# Mutating a minibinder against a Nesterenkonia CBS domain protein

Target, a CBS domain protein from Nesterenkonia: MEDFSDPIARPSGGHTTVPPQDSRIMCVMDLMSRVESVVSVTAPLRDAAALVRGMDAAVLVVGLSHQPMGLITEAALSEVAGKHPEQWEKKRCAALVGASPQPLGLEDPIEAVLARYRVSGAQPLLVLDRDEAVGIIYPDPVFSWCLTQPSAVFDALGLGRDPR

Starting binder: MSHAERDRAFRAYKREYERRMRELRRDYERQLRANAGDRAARQAILDDYRRQSRRTTRAFLREFLRRFLP

Here is the predicted structure of the unmutated complex.
């Protein structure tokens, strides 16, 4: 699209500190969002459903001591609603949180997120720092980052495409 | 596929995504102008734009993972 534009050839402010593709590692903390919605592991799934807004949205589930337990996503709610259409809203959030993916760390590289997407599909992932929930990384900003990279960045990730 | 062919395919894919997102934004802005002063209509227009944008992005991301993460 913007092949006529060369951001390196048009310095803003008179200096360029670091070209992005040469030396900067994009990490989970750079792209994650803050946690906006929280639900108790003992709450009914209808409470999680009321908080999940739109595709790929997620809600943090916390335990009785407020410890992070995992995420509930729109996809997980849709699946359980299909299996138990008459009772799913009354099931507890605990019923879904055990299938939550392992969380990420703040300093994990974005390539680790992509490797997870290859194995399990794109989905929101919980970010922890020292056992505290510090954010959720959503697929949209990760994809936006991907679109700014040359295609060679993704060659190394092909080594991990086999899910086992 | 050669590295050069893959790079060209990636740029073309990126241009198509950007085109689709611009179309959604133009439609959104047009609908907002046509509904000045109607708070409920403008909220519905914003919600629809967000939903369509997320749907488009999810479709492209799924294709990205298939085509460009071998």
């Amino acid at each position: 699209m913007e092949d006529f534009s060369d951001p390196i050839a048009r310095p803003s402010g008179g200096h360029t500190t670091v070209p992005p593709q040469d030396s900067r590692i994009m990490c989970v903390m750079d792209l994650m969002s803050r946690v906006e919605s929280v639900v108790s592991v003992t709450a009914p799934l209808r409470d999680a459903a009321a908080l999940v807004r739109g595709m790929d949205a997620a809600v943090l589930v916390v335990g009785l001591s407020h410890q992070p337990m995992g995420l509930i996503t729109e996809a997980a709610l849709s699946e359980v609603a299909g299996k138990h259409p008459e009772q799913w809203e009354k099931k507890r959030c605990a019923a879904l949180v055990g299938a939550s993916p392992q969380p990420l760390g703040l300093e994990d590289p974005i390539e680790a997120v992509l490797a997870r997407y290859r194995v399990s599909g794109a989905q929101p992932l919980l970010v922890l720092d020292r056992d505290e929930a510090v954010g959720i990384i959503y697929p949209d900003p990760v994809f936006s980052w991907c679109l700014t990279q040359p295609s060679a960045v993704f060659d190394a990730l092909g080594l991990g495409r086999d899910p086992r | 596929m050669s590295h050069a062919e893959r790079d060209r395919a990636f740029r073309a894919y990126k241009r198509e995504y950007e085109r689709r997102m611009r179309e959604l934004r133009r439609d959104y802005e047009r609908q907002l102008r046509a509904n000045a002063g109607d708070r409920a209509a403008r909220q519905a227009i914003l919600d629809d734009y967000r939903r369509q944008s997320r749907r488009t992005t999810r479709a492209f991301l799924r294709e990205f993972l298939r085509r460009f993460l071998p």

All structures and binding effects described here were computed, not measured.

## Step 1: Leu69Asp+Pro70Tyr

In the binder's tail, Leu69 rested against target Arg118 and Leu157, while Pro70 touched Gly158 and hydrogen-bonded to Arg118 through its backbone. With both mutated, the modelled interaction got weaker, and the start remained the working design.

The binder shifted: Asp69 formed a salt bridge with target Arg118 and a backbone hydrogen bond with Leu159, and Tyr70 lay along Arg161 to Pro163. These gains may not have repaid the loss of leucine's nonpolar packing.

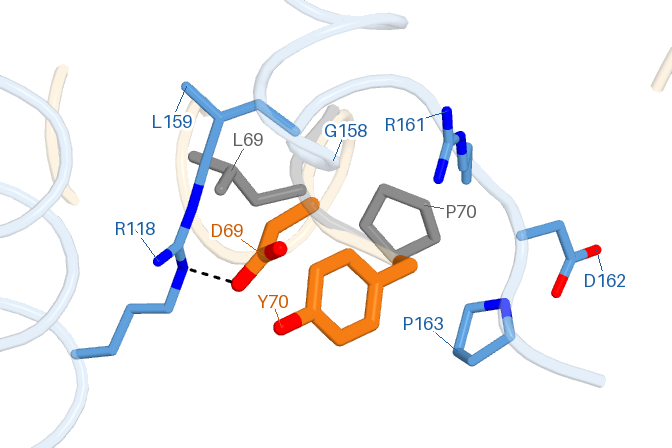
Leu69Asp+Pro70Tyr near target Arg118, Leu159 and Arg161, with old side chains gray, new ones orange and target residues blue. Here and below, any dashes link polar atoms that lie close in one sampled model; the description keeps to bonds found in a majority of the models.

## Step 2: Pro70Trp

Pro70 alone was replaced, beside target Arg118 and Gly158. Predicted binding hardly changed, so proline stayed. Trp70 only grazed Arg118, suggesting that its large ring found little to pack against.

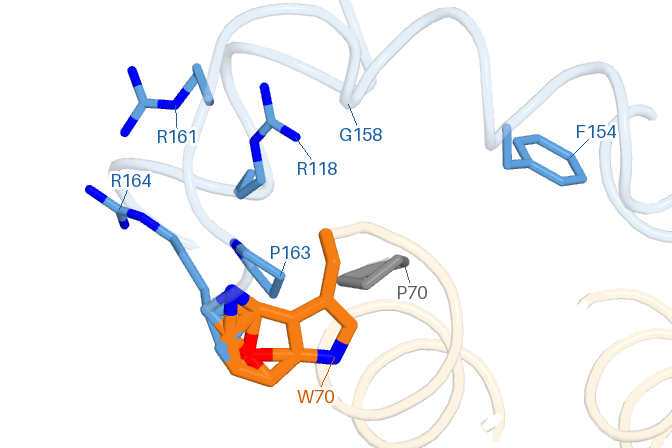
Pro70Trp with target Arg118, Phe154 and Gly158.

## Step 3: Tyr17Trp+Leu61Tyr

Tyr17, on the binder's first helix, touched target Phe143 and Leu147; Leu61, on the second, touched Ala122, Pro139 and Phe143. Enlarging both was predicted to impair binding severely, and the pair was dropped. No reliable binding arrangement emerged. Crowding around Phe143 by either residue is a plausible cause.

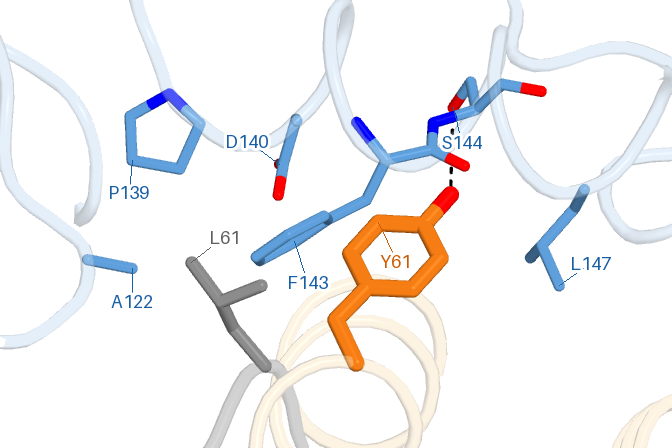
Leu61Tyr with target Ala122, Pro139 and Phe143.

## Step 4: Phe10Ser+Arg54Val

Binder Phe10 lay against target Ser151 and Phe154, while binder Arg54 paired with Asp140 and hydrogen-bonded to the Met55 backbone. The modelled interaction became far weaker, and neither mutation was kept. The binder could not be placed with confidence, and the effects of removing the ring and the charge could not be separated.

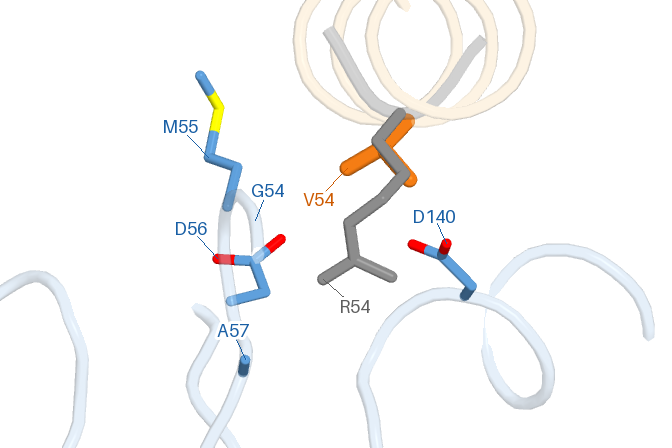
Arg54Val, overlaid on the earlier pose, with target Met55 and Asp140.

## Step 5: Phe10Leu+Lys14Glu

This step changed Phe10, next to target Ser151 and Phe154, and binder Lys14, which touched target Leu147 and hydrogen-bonded to its backbone. A large loss in predicted binding ruled the pair out. The complex was too uncertain to show contacts. Glutamate cannot donate lysine's hydrogen bond, but either mutation could have been responsible.

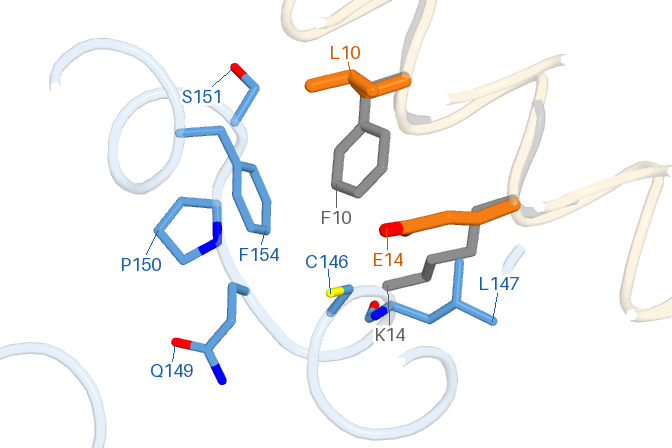
Phe10Leu+Lys14Glu, overlaid on the earlier pose, with target Leu147, Ser151 and Phe154.

## Step 6: Arg54Met

Binder Arg54, the partner of target Met55 and Asp140, became an uncharged methionine. The modelled interaction was about as strong as before, and arginine was retained. Met54 made no consistent contact, so arginine's bonds probably contributed little, and their loss alone seems unlikely to explain step 4.

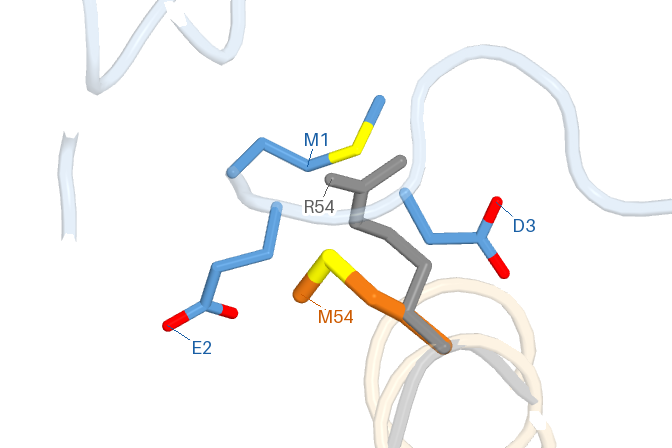
Arg54Met with target Met1, Glu2 and Asp3, the old binder overlaid on the new pose.

## Step 7: Leu65Trp

Leu65, on the second helix, leaned on target Tyr117. Tryptophan here greatly impaired predicted binding and was rejected. The variant had no dependable pose; the likely inference is that a space suited to leucine could not hold a rigid double ring.

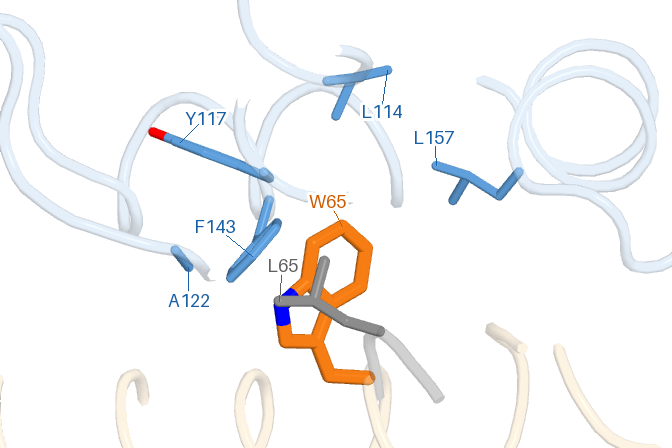
Leu65Trp with target Leu114, Tyr117 and Leu157.

## Step 8: Leu69Glu

Glutamate replaced binder Leu69 beside target Arg118 and Leu157. This weakened the modelled interaction, leaving the working design unchanged.

The binder moved, Glu69 scarcely reached Arg118, and binder Pro70 lost its hydrogen bond to that residue. Together with step 1, this suggested that the site prefers a nonpolar side chain despite the nearby positive charge.

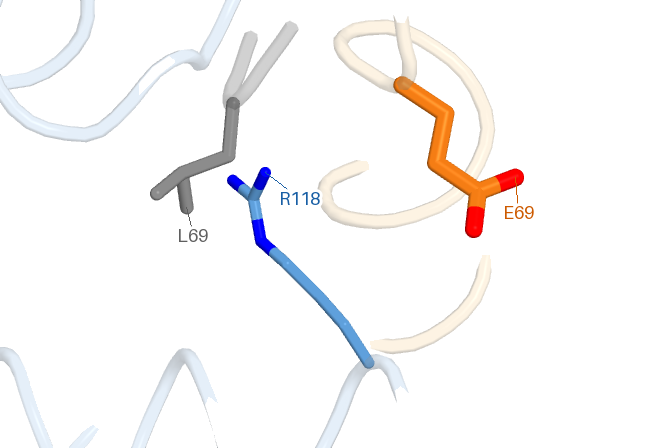
Leu69Glu with target Arg118, the old binder overlaid on the new pose.

## Step 9: Leu69Val

The same leucine, against target Arg118 and Leu157, was shortened to valine. The modelled interaction got stronger, and Leu69Val entered the working design.

Val69 kept both neighbors and added target Phe154. As the pose shifted, binder Phe10 reached target Pro150, binder Lys14 hydrogen-bonded to the Gln149 backbone, and binder Arg54 paired with Glu74. A smaller, still nonpolar side chain may have let the whole binder settle better.

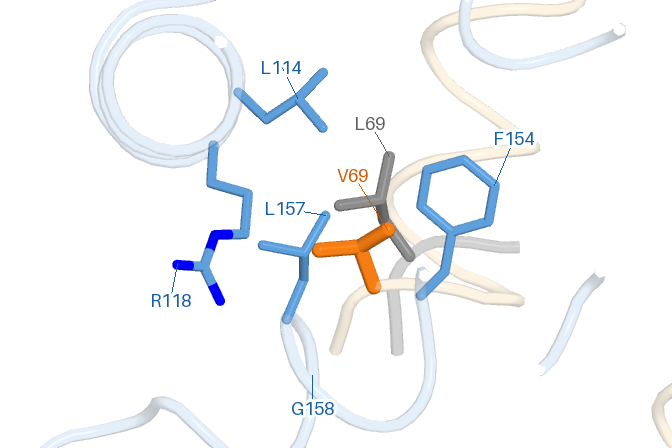
Leu69Val with target Arg118, Phe154 and Leu157.

## Step 10: His3Phe+Arg50Asp

In the working design, His3 hydrogen-bonded to target Asp155, and Arg50 brushed target Met55. Mutating both made little difference to predicted binding, and neither change was adopted. Phe3 rested on Asp155, while Asp50 had no lasting contact. Packing may have roughly offset the lost hydrogen bond.

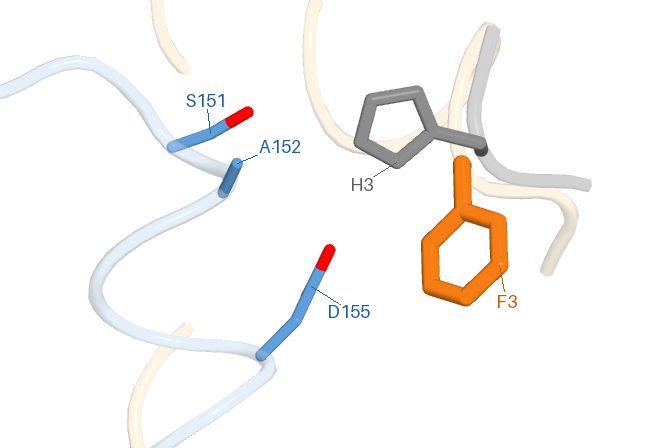
His3Phe with target Ser151, Ala152 and Asp155.

## Step 11: Arg50Lys+Phe68Tyr

Binder Arg50 and Phe68 only skimmed target Met55 and Phe154, respectively. Predicted binding stayed about level, so the pair was set aside. Although the pose shifted, Lys50 still just reached Met55, and Tyr68 lightly touched target Leu159. Both positions seemed peripheral enough to tolerate conservative changes.

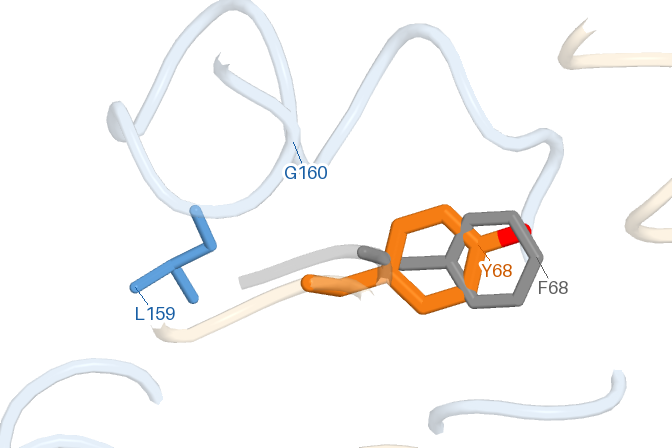
Phe68Tyr with target Leu159 and Gly160.

## Step 12: Arg50Glu+Phe64Gln

Arg50, at the edge of target Met55, was mutated along with binder Phe64, which nestled against Phe143, Cys146 and Phe154. The pair weakened the modelled interaction sharply and was discarded. No trustworthy pose remained. Since position 50 had tolerated aspartate, losing Phe64's hydrophobic packing is the likelier cause, though it was not tested alone.

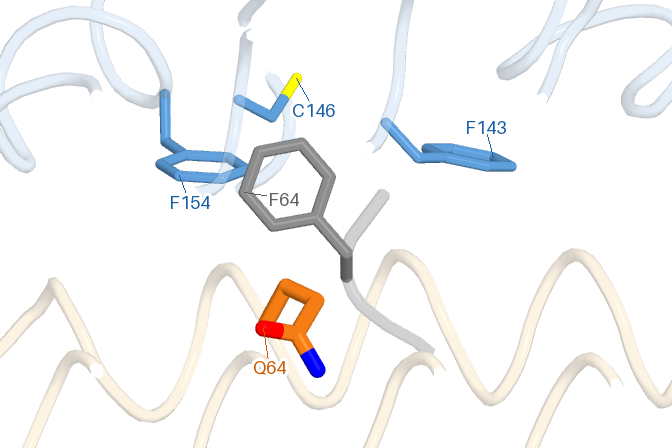
Phe64Gln with target Phe143, Cys146 and Phe154.

## Step 13: Tyr49Phe

Binder Tyr49 had no regular partner on the target. Removing its hydroxyl was predicted to be roughly neutral, and tyrosine stayed. Phe49 found no partner either, consistent with a position outside the interface.

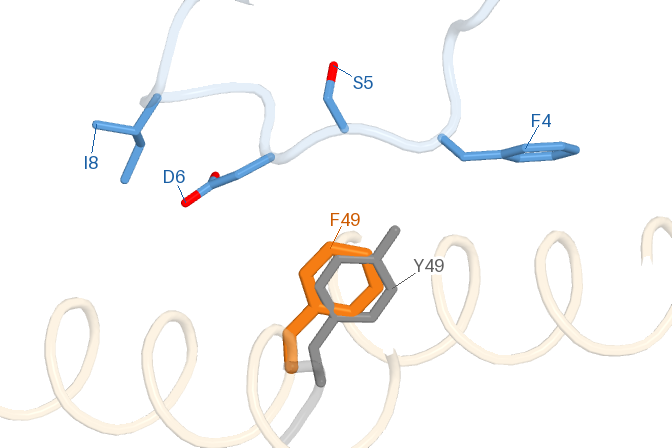
Tyr49Phe with target Phe4, Ser5 and Asp6.

## Step 14: Arg25Tyr

Arg25, on the first helix, made glancing contact with target Ser5. Tyrosine left the modelled interaction essentially unchanged and was not carried forward. Tyr25 held no stable contact, and there was probably little here to lose.

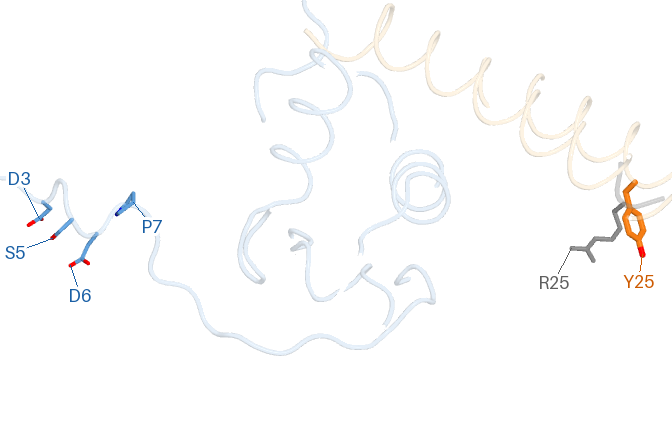
Arg25Tyr with target Asp3, Ser5 and Asp6.

## Step 15: Arg54Glu+Phe64Trp

Binder Arg54 now touched target Met55 and formed salt bridges with Asp56 and Glu74; binder Phe64 sat against Phe143, Cys146 and Phe154. Predicted binding fell steeply, and the working design stood.

The variant's placement was uncertain. Glu54 may have been repelled by the acidic target residues, Trp64 may have been too bulky, or both.

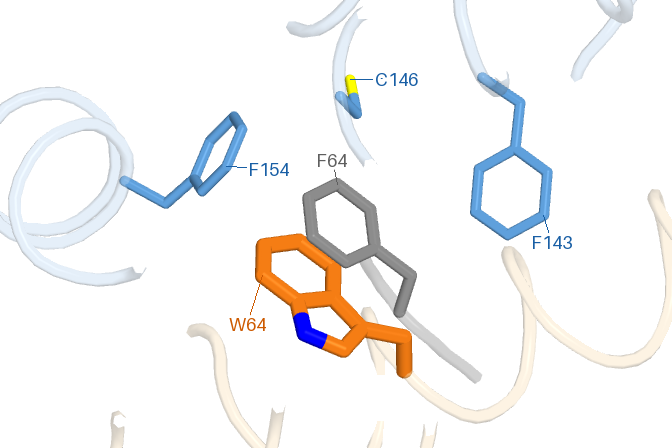
Phe64Trp, overlaid on the earlier pose, with target Phe143, Cys146 and Phe154.

## Step 16: Phe10Gln

Binder Phe10 covered target Pro150, Ser151 and Phe154. Glutamine was predicted to improve binding and joined Leu69Val in the working design.

Gln10 touched Ser151 and hydrogen-bonded to the target's Gln149 backbone. Binder His3, Arg6 and Asp7 gained contacts with Ser151, although binder Lys14 lost its hydrogen bonds. An amide probably suits this exposed backbone: leucine cannot form such a bond and serine may be too short, though both were tried only alongside other mutations.

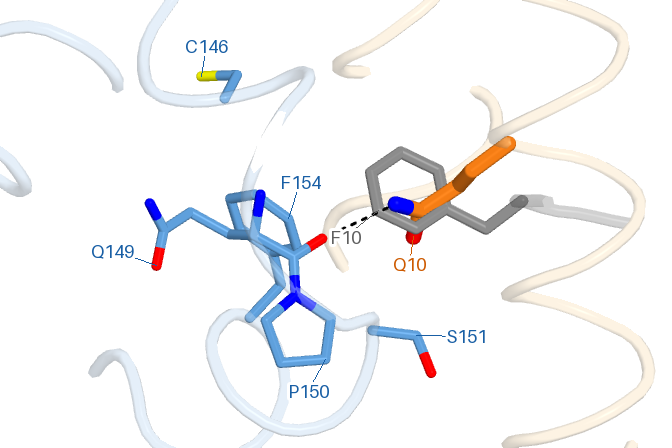
Phe10Gln with target Gln149, Pro150 and Ser151.

## Step 17: Thr57Ile+Arg58Ala

On the second helix, Thr57 touched target Asp140, and Arg58 lay against target Ala122 and Pro139. The modelled interaction grew stronger, and both mutations were kept.

Ile57 spanned target Pro139, Asp140 and Phe143, whereas Ala58 hardly reached Ala122. Isoleucine plausibly extended the hydrophobic contact, but removing the long arginine may also have helped.

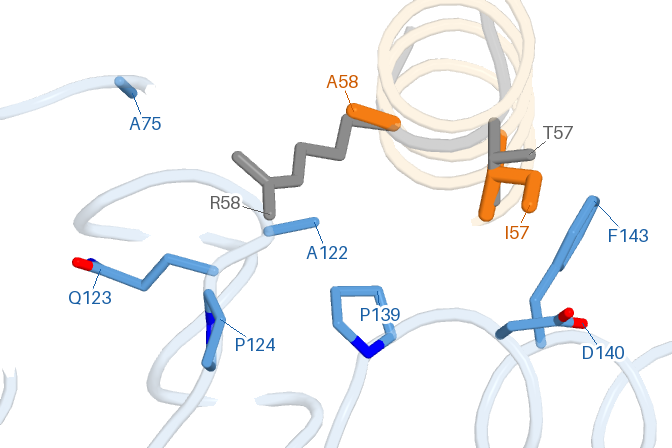
Thr57Ile+Arg58Ala with target Ala122, Pro139, Asp140 and Phe143.

## What this target wants from a binder

The best design of the series carried Phe10Gln+Thr57Ile+Arg58Ala+Leu69Val. Its interface was modelled with confidence, and its predicted binding was far better than the start's.

Final binder: MSHAERDRAQRAYKREYERRMRELRRDYERQLRANAGDRAARQAILDDYRRQSRRTIAAFLREFLRRFVP

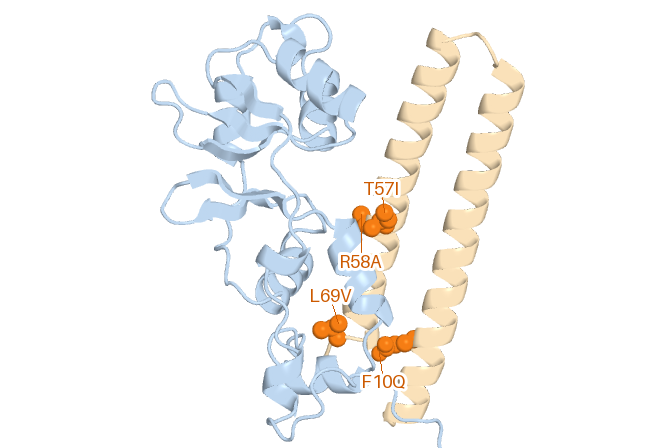
The final complex, with the target pale blue, the binder pale orange and side chains that differ from the start as orange spheres.

The predictions favor a hydrophobic center around target Phe143, supplied by binder Tyr17, Ile57, Phe60, Leu61 and Phe64, with a small alanine alongside at 58. Toward the tail, they favor modest nonpolar side chains: Leu65 against target Leu114 and Tyr117, and Val69 against Phe154. Early in the first helix, they favor polar ones, with His3, Arg6, Asp7 and Gln10 engaging target Gln149, Ser151 and Asp155.

The predictions argue against tryptophan at binder position 65 and acidic residues at 69. On the less direct evidence of paired mutations, they also discourage enlarging 17 and 61, replacing Phe64, or placing glutamate at 14 or 54. Aromatic substitutions at peripheral positions such as 25, 49 and 70 offered no predicted gain.